Target, a DUF1905 domain-containing protein from the Sinorhizobium/Ensifer group: MAEFEFDAELWLYPGKGGWHFITLPADIAGQIRFLTEPKTRGWRSETVIARTGWTEWTTSIFPDKASGSFLLPVKAEVRRQEKLVAGQVVRIILMLNRA

Starting binder, a 126-residue nanobody: QVQLVESGGGLVQPGGSLRLSCVASGFPFDDNVLYQIGWFRQAPGKEREGLSRIFFFPDDITSYSDSVKGRFTISRDNAKNTVYLQMNSLKPEDTAVYYCARGALDAVYPEDYDYWGQGTQVTVSS

Predicted structure:
């Protein structure tokens, strides 16, 4: 099990559906790639437990070619509970639990 | 109305292969909506388990459970509104009813998925 803590900006995906994401910092993304890609296989999503403030949720992170990092979706329920809006810097605790 | 229909199940010997199809209707395969389609299975007396997921980003992103990683491959054909599960190196423990389901991008557990097919039986036996 690996745990990461970082600050990152919440942003609105320009497509449909109103999805909001956090882009993981590059050093965190590098650590995740090392832990989750044991061989030469291509990129895959990973199920994580995320927390901000008092709200914890299970979701997936997605490799993103544009940033070279991973995207973390922050669903509407979490944003409502923690009163988050795009443009805010948010403190995230992220747990990989796939050993 | 949204519908998912599985097909391609059947009886196969251990070590064999099957390809399942999940034909979707009532919604477009549209990369800009960011949803997922997943394959699940349920054996008698067991809980429904997730096997593989494909996320509708411009570049397909896929995920696999440890029990099927390396043996199963998920893919899609947008022209046919179909998601596939290629199952290789089948084992008796793969015997189950297989379902496809659609969920929002952040769905994780079976109860998070909005739409389900009716299932197709896969039996792996000598």
């Amino acid at each position: 099990m690996a745990e990461f803590e970082f600050d990152a900006e919440l942003w609105l995906y320009p497509g449909k559906g109103g999805w909001h994401f956090i882009t993981l910092p590059a050093d965190i993304a590098g650590q995740i790639r090392f832990l989750t890609e044991p061989k030469t296989r291509g990129w895959r999503s990973e199920t994580v437990i995320a927390r901000t403030g008092w709200t914890e949720w299970t979701t997936s992170i997605f490799p993103d070619k544009a940033s070279g990092s991973f995207l973390l979706p922050v669903k509407a329920e979490v944003r409502r509970q923690e009163k988050l809006v795009a443009g805010q810097v948010v403190r995230i605790i992220l747990m990989l639990n796939r050993a | 109305q949204v519908q998912l229909v599985e097909s391609g199940g059947g009886l196969v010997q251990p070590g064999g292969s099957l390809r399942l199809s999940c034909v979707a209707s009532g919604f477009p395969f549209d990369d800009n909506v960011l949803y997922q389609i997943g394959w699940f299975r349920q054996a008698p007396g067991k809980e429904r388990e997730g096997l593989s997921r494909i996320f509708f980003f411009p570049d397909d992103i896929t995920s696999y459970s440890d029990s099927v990683k390396g043996r199963f491959t998920i893919s899609r054909d947008n022209a046919k509104n179909t998601v596939y599960l290629q199952m290789n190196s089948l084992k008796p423990e793969d015997t189950a009813v297989y379902y496809c389901a659609r969920g929002a991008l952040d769905a994780v557990y079976p109860e998070d998925y909005d739409y389900w097919g009716q299932g197709t039986q896969v039996t792996v036996s000598s």

The site lies mostly on the target's strands, where F21 and F62 join loop residues Y13 and W19 in an aromatic patch. Binder L34 in CDR1, F55, F57 and I61 in CDR2, and A104, L105 and D106 in CDR3 cover this patch, while binder V108 and Y109 rest on target threonines. Numbering is sequential along each chain, not by an antibody scheme.

All structures and binding effects here are computed, and none has been tested in an experiment. Each design edits the best one so far, called the template.

## Design 1

With R53T, F55L and L105V, is the nanobody a worse binder than the template?

Result: No, it is predicted to bind about the same, so the template stays. Binder T53 trades arginine's hydrogen bond to target S60 for packing against target W43. The smaller L55 and V105 still reach target F62, though V105 misses target F21. Elsewhere, binder F57 gains target L71 and binder D30 loses its salt bridge to target K16, so gains and losses may cancel.

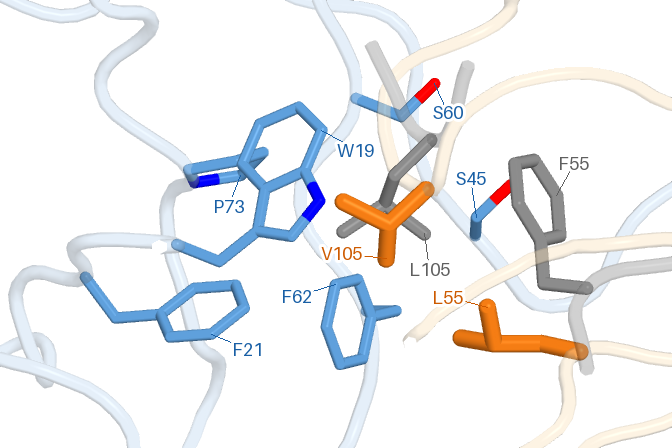
L105V and F55L near target W19, F21 and F62, with old side chains gray, new ones orange and target residues blue. Each close-up shows one of several predicted models, with close polar atoms joined by dashes; a bond that most other predictions lack is treated as absent in the text.

## Design 2

Do F57K, A104V and Y109K make binding stronger or weaker?

Result: Weaker, by prediction. The original residues lie against target F62, W19 and T58, respectively, and the variant cannot be placed reliably. Putting charged lysines where rings were packed is a plausible cost, but the bulkier V104 could also contribute.

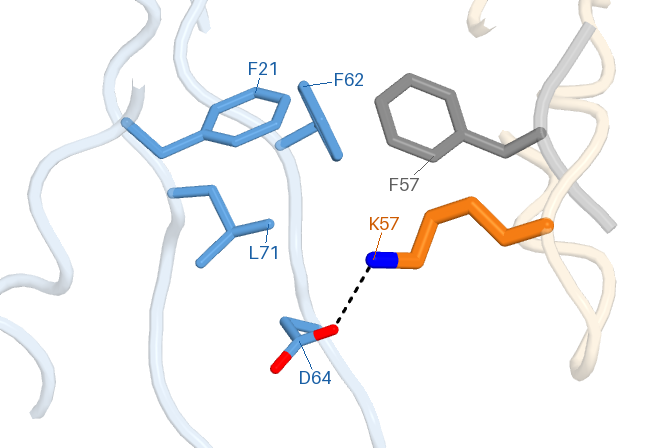
F57K beside target F21, F62, D64 and L71.

## Design 3

Where does the variant with I61L, T62S, L105G and V108A land relative to the template?

Result: Below it in predicted binding, with no dependable pose. Glycine removes the binder side chain that spans target W19, F21 and F62, and alanine shortens the one against target T47, T58 and T59. Lost packing is a likely cause, though the CDR2 edits may share the blame.

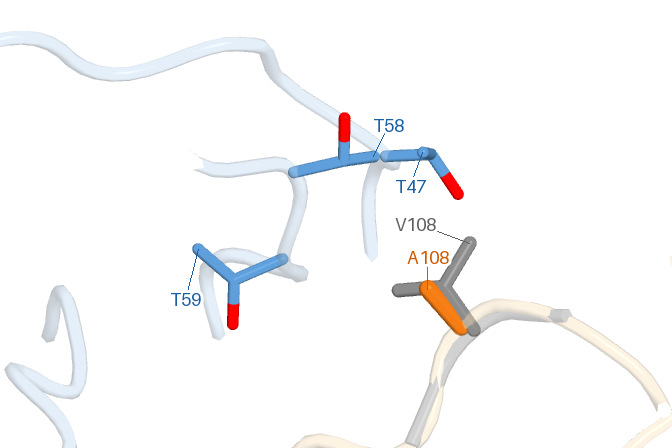
V108A, laid onto the template's pose, with target T47, T58 and T59.

## Design 4

With D106Q alone, does binding to the target drop?

Result: Yes, predicted binding drops. Binder D106 sits against target W19 and K75, while glutamine's contacts are uncertain because the model finds no clear pose. This single edit suggests that aspartate's short reach, or its negative charge beside the lysine, suits the spot.

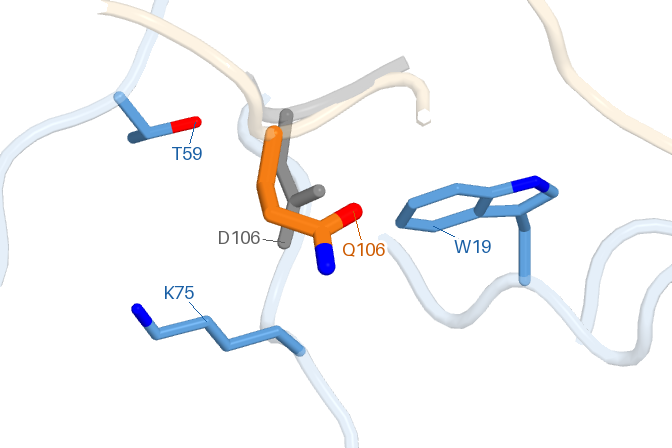
D106Q, overlaid on the template's pose, near target W19, T59 and K75.

## Design 5

After L34W, R53M, F55V and I61V, does the nanobody bind worse than the template?

Result: Yes, it is expected to bind worse, and its placement is unresolved. Tryptophan may crowd the space that binder L34 fills among target Y13, W19 and F21. Methionine cannot keep arginine's hydrogen bond to target S60, and both valines offer less surface to target F62. Any of these could matter.

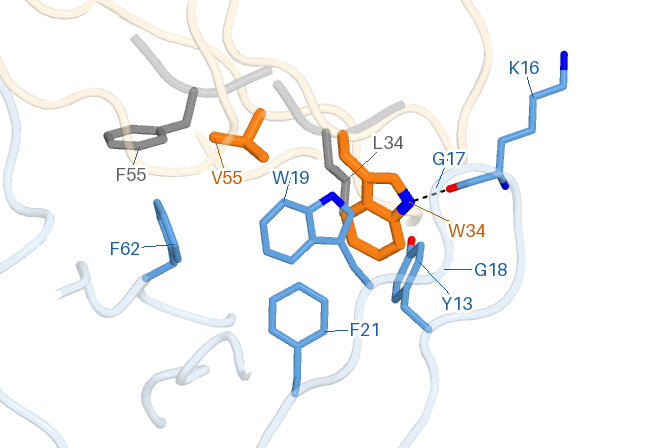
L34W and F55V with target Y13, W19, F21 and F62.

## Design 6

Which word fits binding with R53H, D106H and Y109L: stronger or weaker?

Result: Weaker, according to the model, which yields no trustworthy complex. The edits replace the binder's hydrogen-bond partner for target S60, its acid beside target K75 and its ring on target T58. Design 4 makes the loss of binder D106 a reasonable suspect.

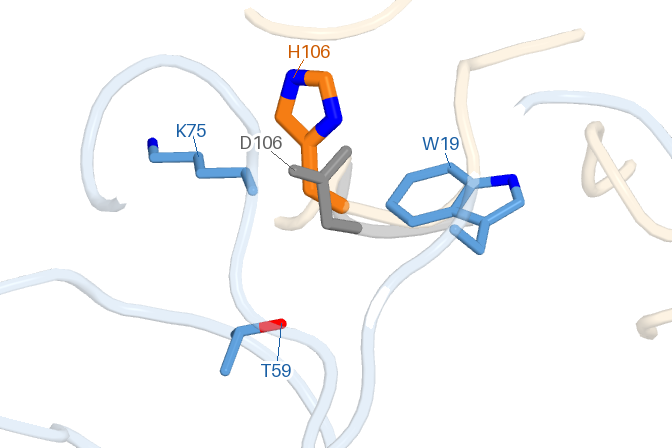
D106H, superimposed on the template's pose, beside target W19, T59 and K75.

## Design 7

Where do P58R, D60I, Y109F and D112E put the design relative to the template?

Result: Above it in predicted binding, making this the new template. Binder P58 only grazes target Y13, whereas R58 packs against it and forms a salt bridge with target D64. Binder E112, longer than the aspartate it replaces, makes a salt bridge to target K75. Binder F109 keeps the contact with target T58, and I60 has no steady partner. The new charge pairs probably help, though neither is tested alone.

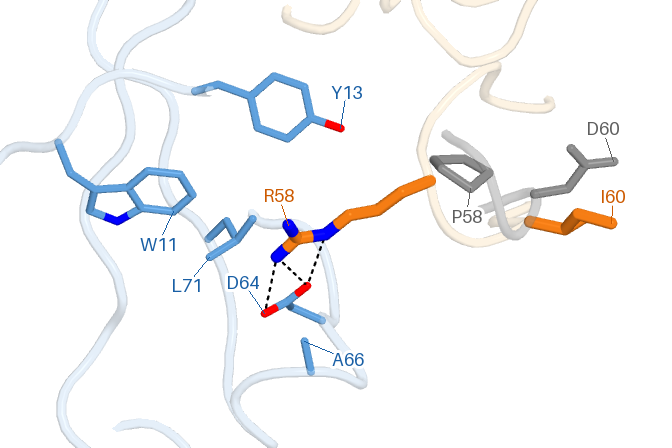
P58R and D60I with target Y13, D64 and L71.

## Design 8

Does T62V lower binding to the target?

Result: No, predicted binding holds steady, and the edit is not kept. Binder T62 has no lasting contact in this template, and the similarly sized valine only brushes target W43, R44 and S45. Binder F55 picks up target S45 without evident benefit.

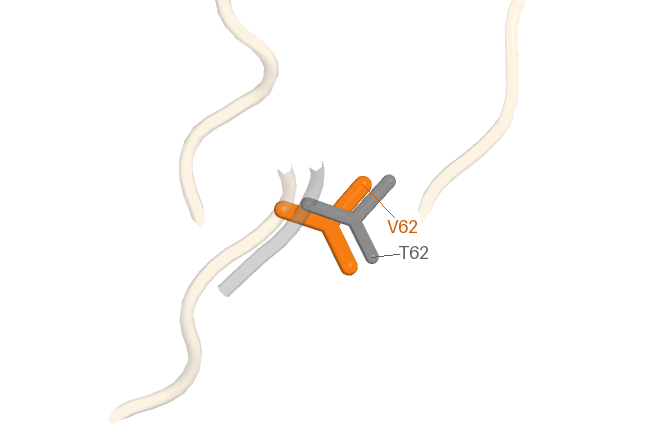
T62V, with no target residue close enough to draw.

## Design 9

Is the Y113F variant a worse binder than the template?

Result: No, its computed binding is about the same, and the template is unchanged. Binder Y113 skims target W43, while phenylalanine makes no consistent contact. The hydroxyl seems to matter little at this fringe position.

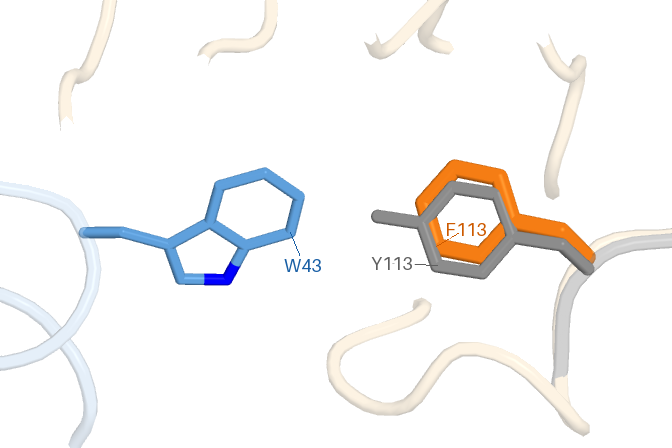
Y113F near target W43.

## Design 10

With F57M, R58L, D59A and D106Y, is binding stronger or weaker?

Result: Far weaker in the prediction, with no reliable pose. The binder gives up its ring against target Y13, F21 and L71, its salt bridge to target D64 and the aspartate that hydrogen-bonds to the backbone of target K65. A bulky tyrosine also replaces binder D106 beside target W19 and P73. Several losses may add up.

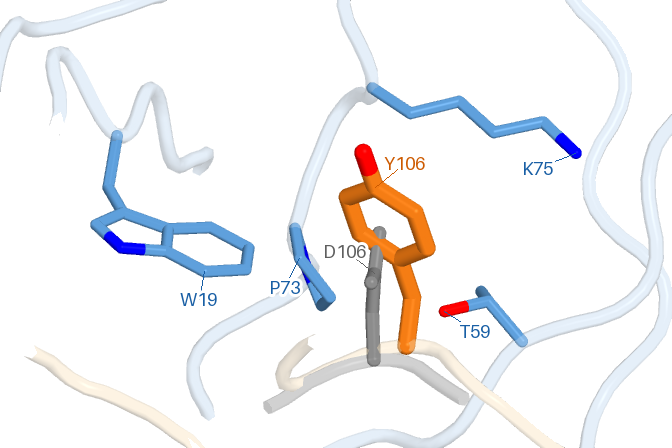
D106Y among target W19, T59, P73 and K75.

## Design 11

Where does a design carrying R53M, F55V, F109N and Y113V stand against the template?

Result: Below it in modelled binding. Binder R53 contacts target W43 and S60, while binder F55 and F109 cover target F62 and T58. The replacements cannot be positioned with confidence, but removing the rings likely costs packing. R53M and F55V also appear in design 5, again with other edits, so neither is isolated.

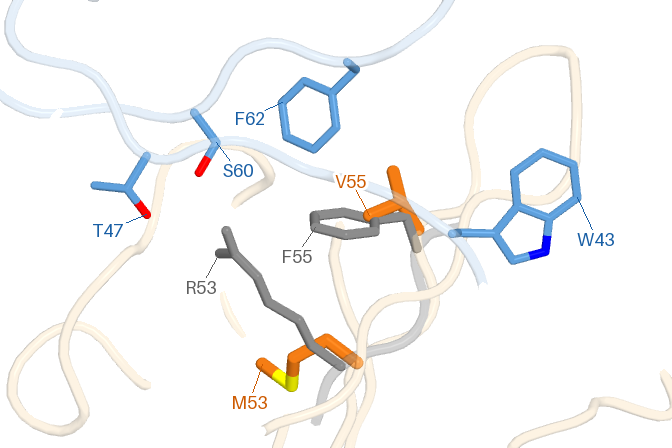
R53M and F55V beside target W43, T47, S60 and F62.

## Design 12

Given D30S, N32D and Y35F, does binding drop?

Result: No, predicted binding climbs, and this becomes the template. Binder N32 lightly touches target K16 beforehand, and none of these CDR1 positions holds a steady contact afterward. The contacts do not explain the gain.

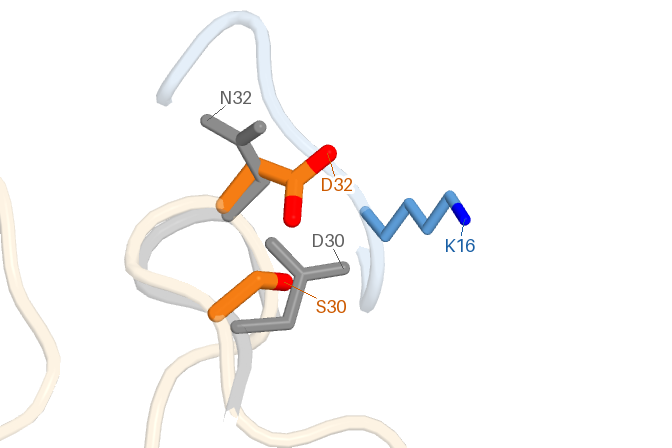
N32D and D30S with target K16.

## Design 13

Does Q36N leave the nanobody binding worse than the template?

Result: No, it is predicted to bind better, and the edit is carried forward. Neither amide side chain engages the target consistently, yet binder I61 now meets target W43 and binder S63 meets target S45. The shorter residue may act indirectly, by changing how CDR2 settles.

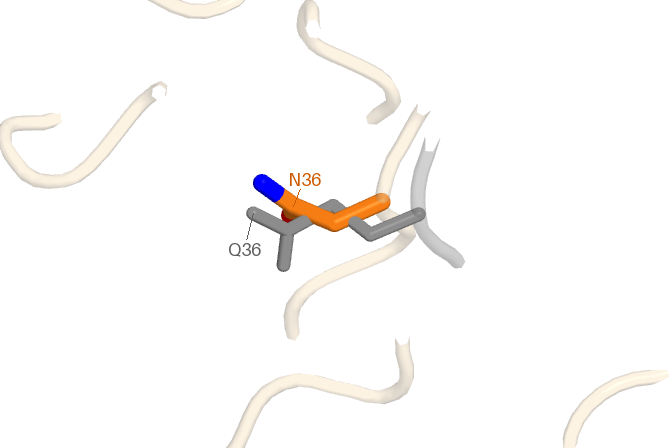
Q36N, with no target residue near enough to show.

## Design 14

Stronger or weaker: which describes binding after F29L, V33E, F57L and I60P?

Result: Weaker, as modelled. Binder L57 keeps target Y13 and F62 but loses target F21 and L71, which phenylalanine reaches. The pose shifts, and binder R53 loses its hydrogen bonds to target T47 and S60. New backbone hydrogen bonds, linking binder E33 to target W19 and binder D32 to target K16, apparently fail to compensate.

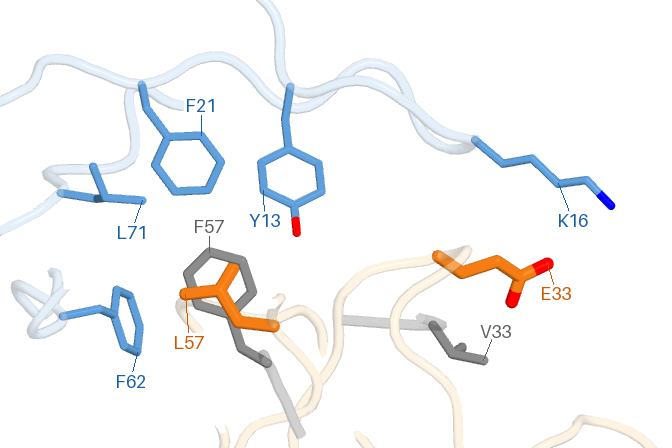
F57L and V33E with target Y13, K16, F21, F62 and L71.

## Design 15

Where does the L34P, A104P and F109Y variant land relative to the template?

Result: Far below it in predicted binding. The edited positions keep their partners, target Y13, W19 and T58, so the contacts leave the fall unexplained. Proline restricts the backbone and removes an amide hydrogen, which may strain CDR1 or CDR3. Binder Y109 seems a less likely cause, since the starting design accommodates it.

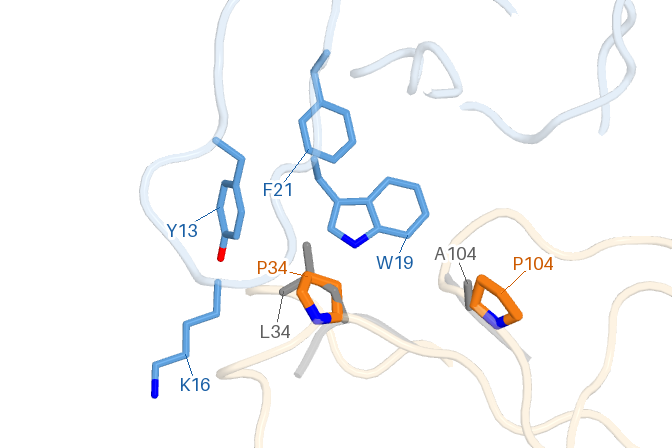
L34P and A104P near target Y13, W19 and F21.

## Design 16

Does binding to the target fall with D59F?

Result: No, it is predicted to rise, and the edit joins the template. Binder D59 makes only glancing contact with target W43 and K65, whereas phenylalanine packs against both and against target P63. A ring plausibly suits this surface of tryptophan, proline and lysine's hydrocarbon stem. Removing a negative charge near target D64 may also help.

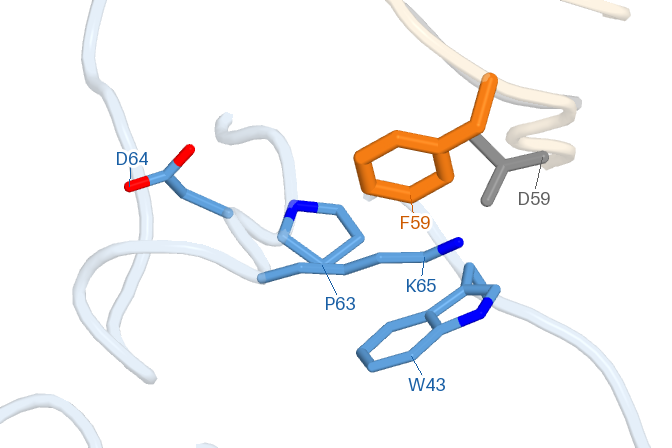
D59F beside target W43, P63, D64 and K65.

## Design 17

With D32N, L34P, F59D and I60P, is this a worse binder than the template?

Result: Yes, its predicted binding is far worse. Restoring binder D59 gives up packing with target W43 and P63, and binder P34 keeps target W19 but loses target Y13. Binder N32 and V33 gain contact with target K16, evidently too little to offset the losses. Undoing design 16 likely contributes, and the prolines may add strain.

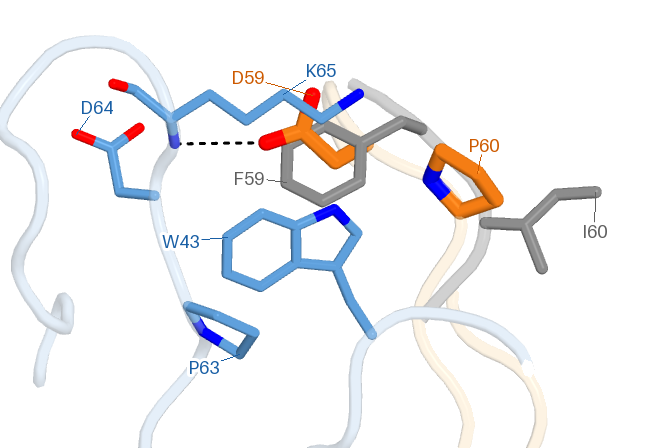
F59D and I60P with target W43, P63, D64 and K65.

## What does this target want from a binder?

Design 16 is the best overall, with predicted binding far better than the start's and a confidently modelled interface. It carries D30S, N32D, Y35F, Q36N, P58R, D59F, D60I, Y109F and D112E.

Final sequence: QVQLVESGGGLVQPGGSLRLSCVASGFPFSDDVLFNIGWFRQAPGKEREGLSRIFFFRFIITSYSDSVKGRFTISRDNAKNTVYLQMNSLKPEDTAVYYCARGALDAVFPEEYDYWGQGTQVTVSS

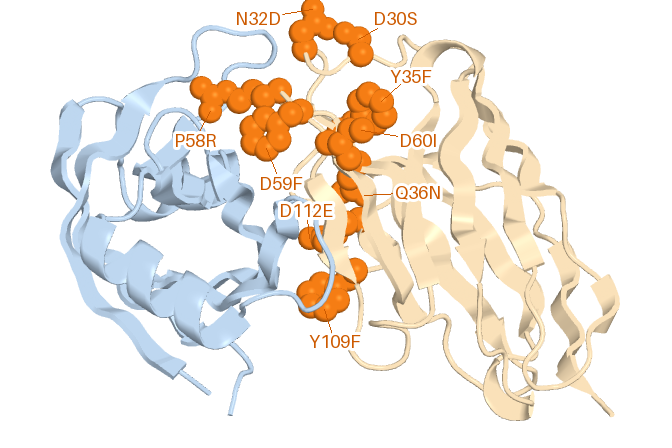
The final complex, with the target pale blue, the binder pale orange and side chains that differ from the start as orange spheres.

The predictions favor hydrophobic cover for target Y13, W19, F21 and F62, supplied by binder L34, F55, F57, I61, A104 and L105. They prefer phenylalanine to aspartate at binder position 59, against target W43, P63 and K65. Binder V108 and F109 cover the threonines around target T58, and the backbone of binder T62 pairs with that of target W43 and S45.

Around this packing, they favor complementary charges: binder R58 for target D64, and binder D106 and E112 near target K75. Of these, only D106 is tested alone. Binder R53 adds hydrogen bonds to target T47 and S60, and binder N36 is preferred to glutamine despite having no steady contact.

Binder T62V and Y113F appear tolerated, as does the combination of R53T, F55L and L105V. The predictions argue against replacing binder D106. Less certainly, because the edits come in groups, they also discourage proline or tryptophan at binder position 34, removing the rings at 57 or 109, and cutting back the side chains at 105 and 108 to glycine and alanine.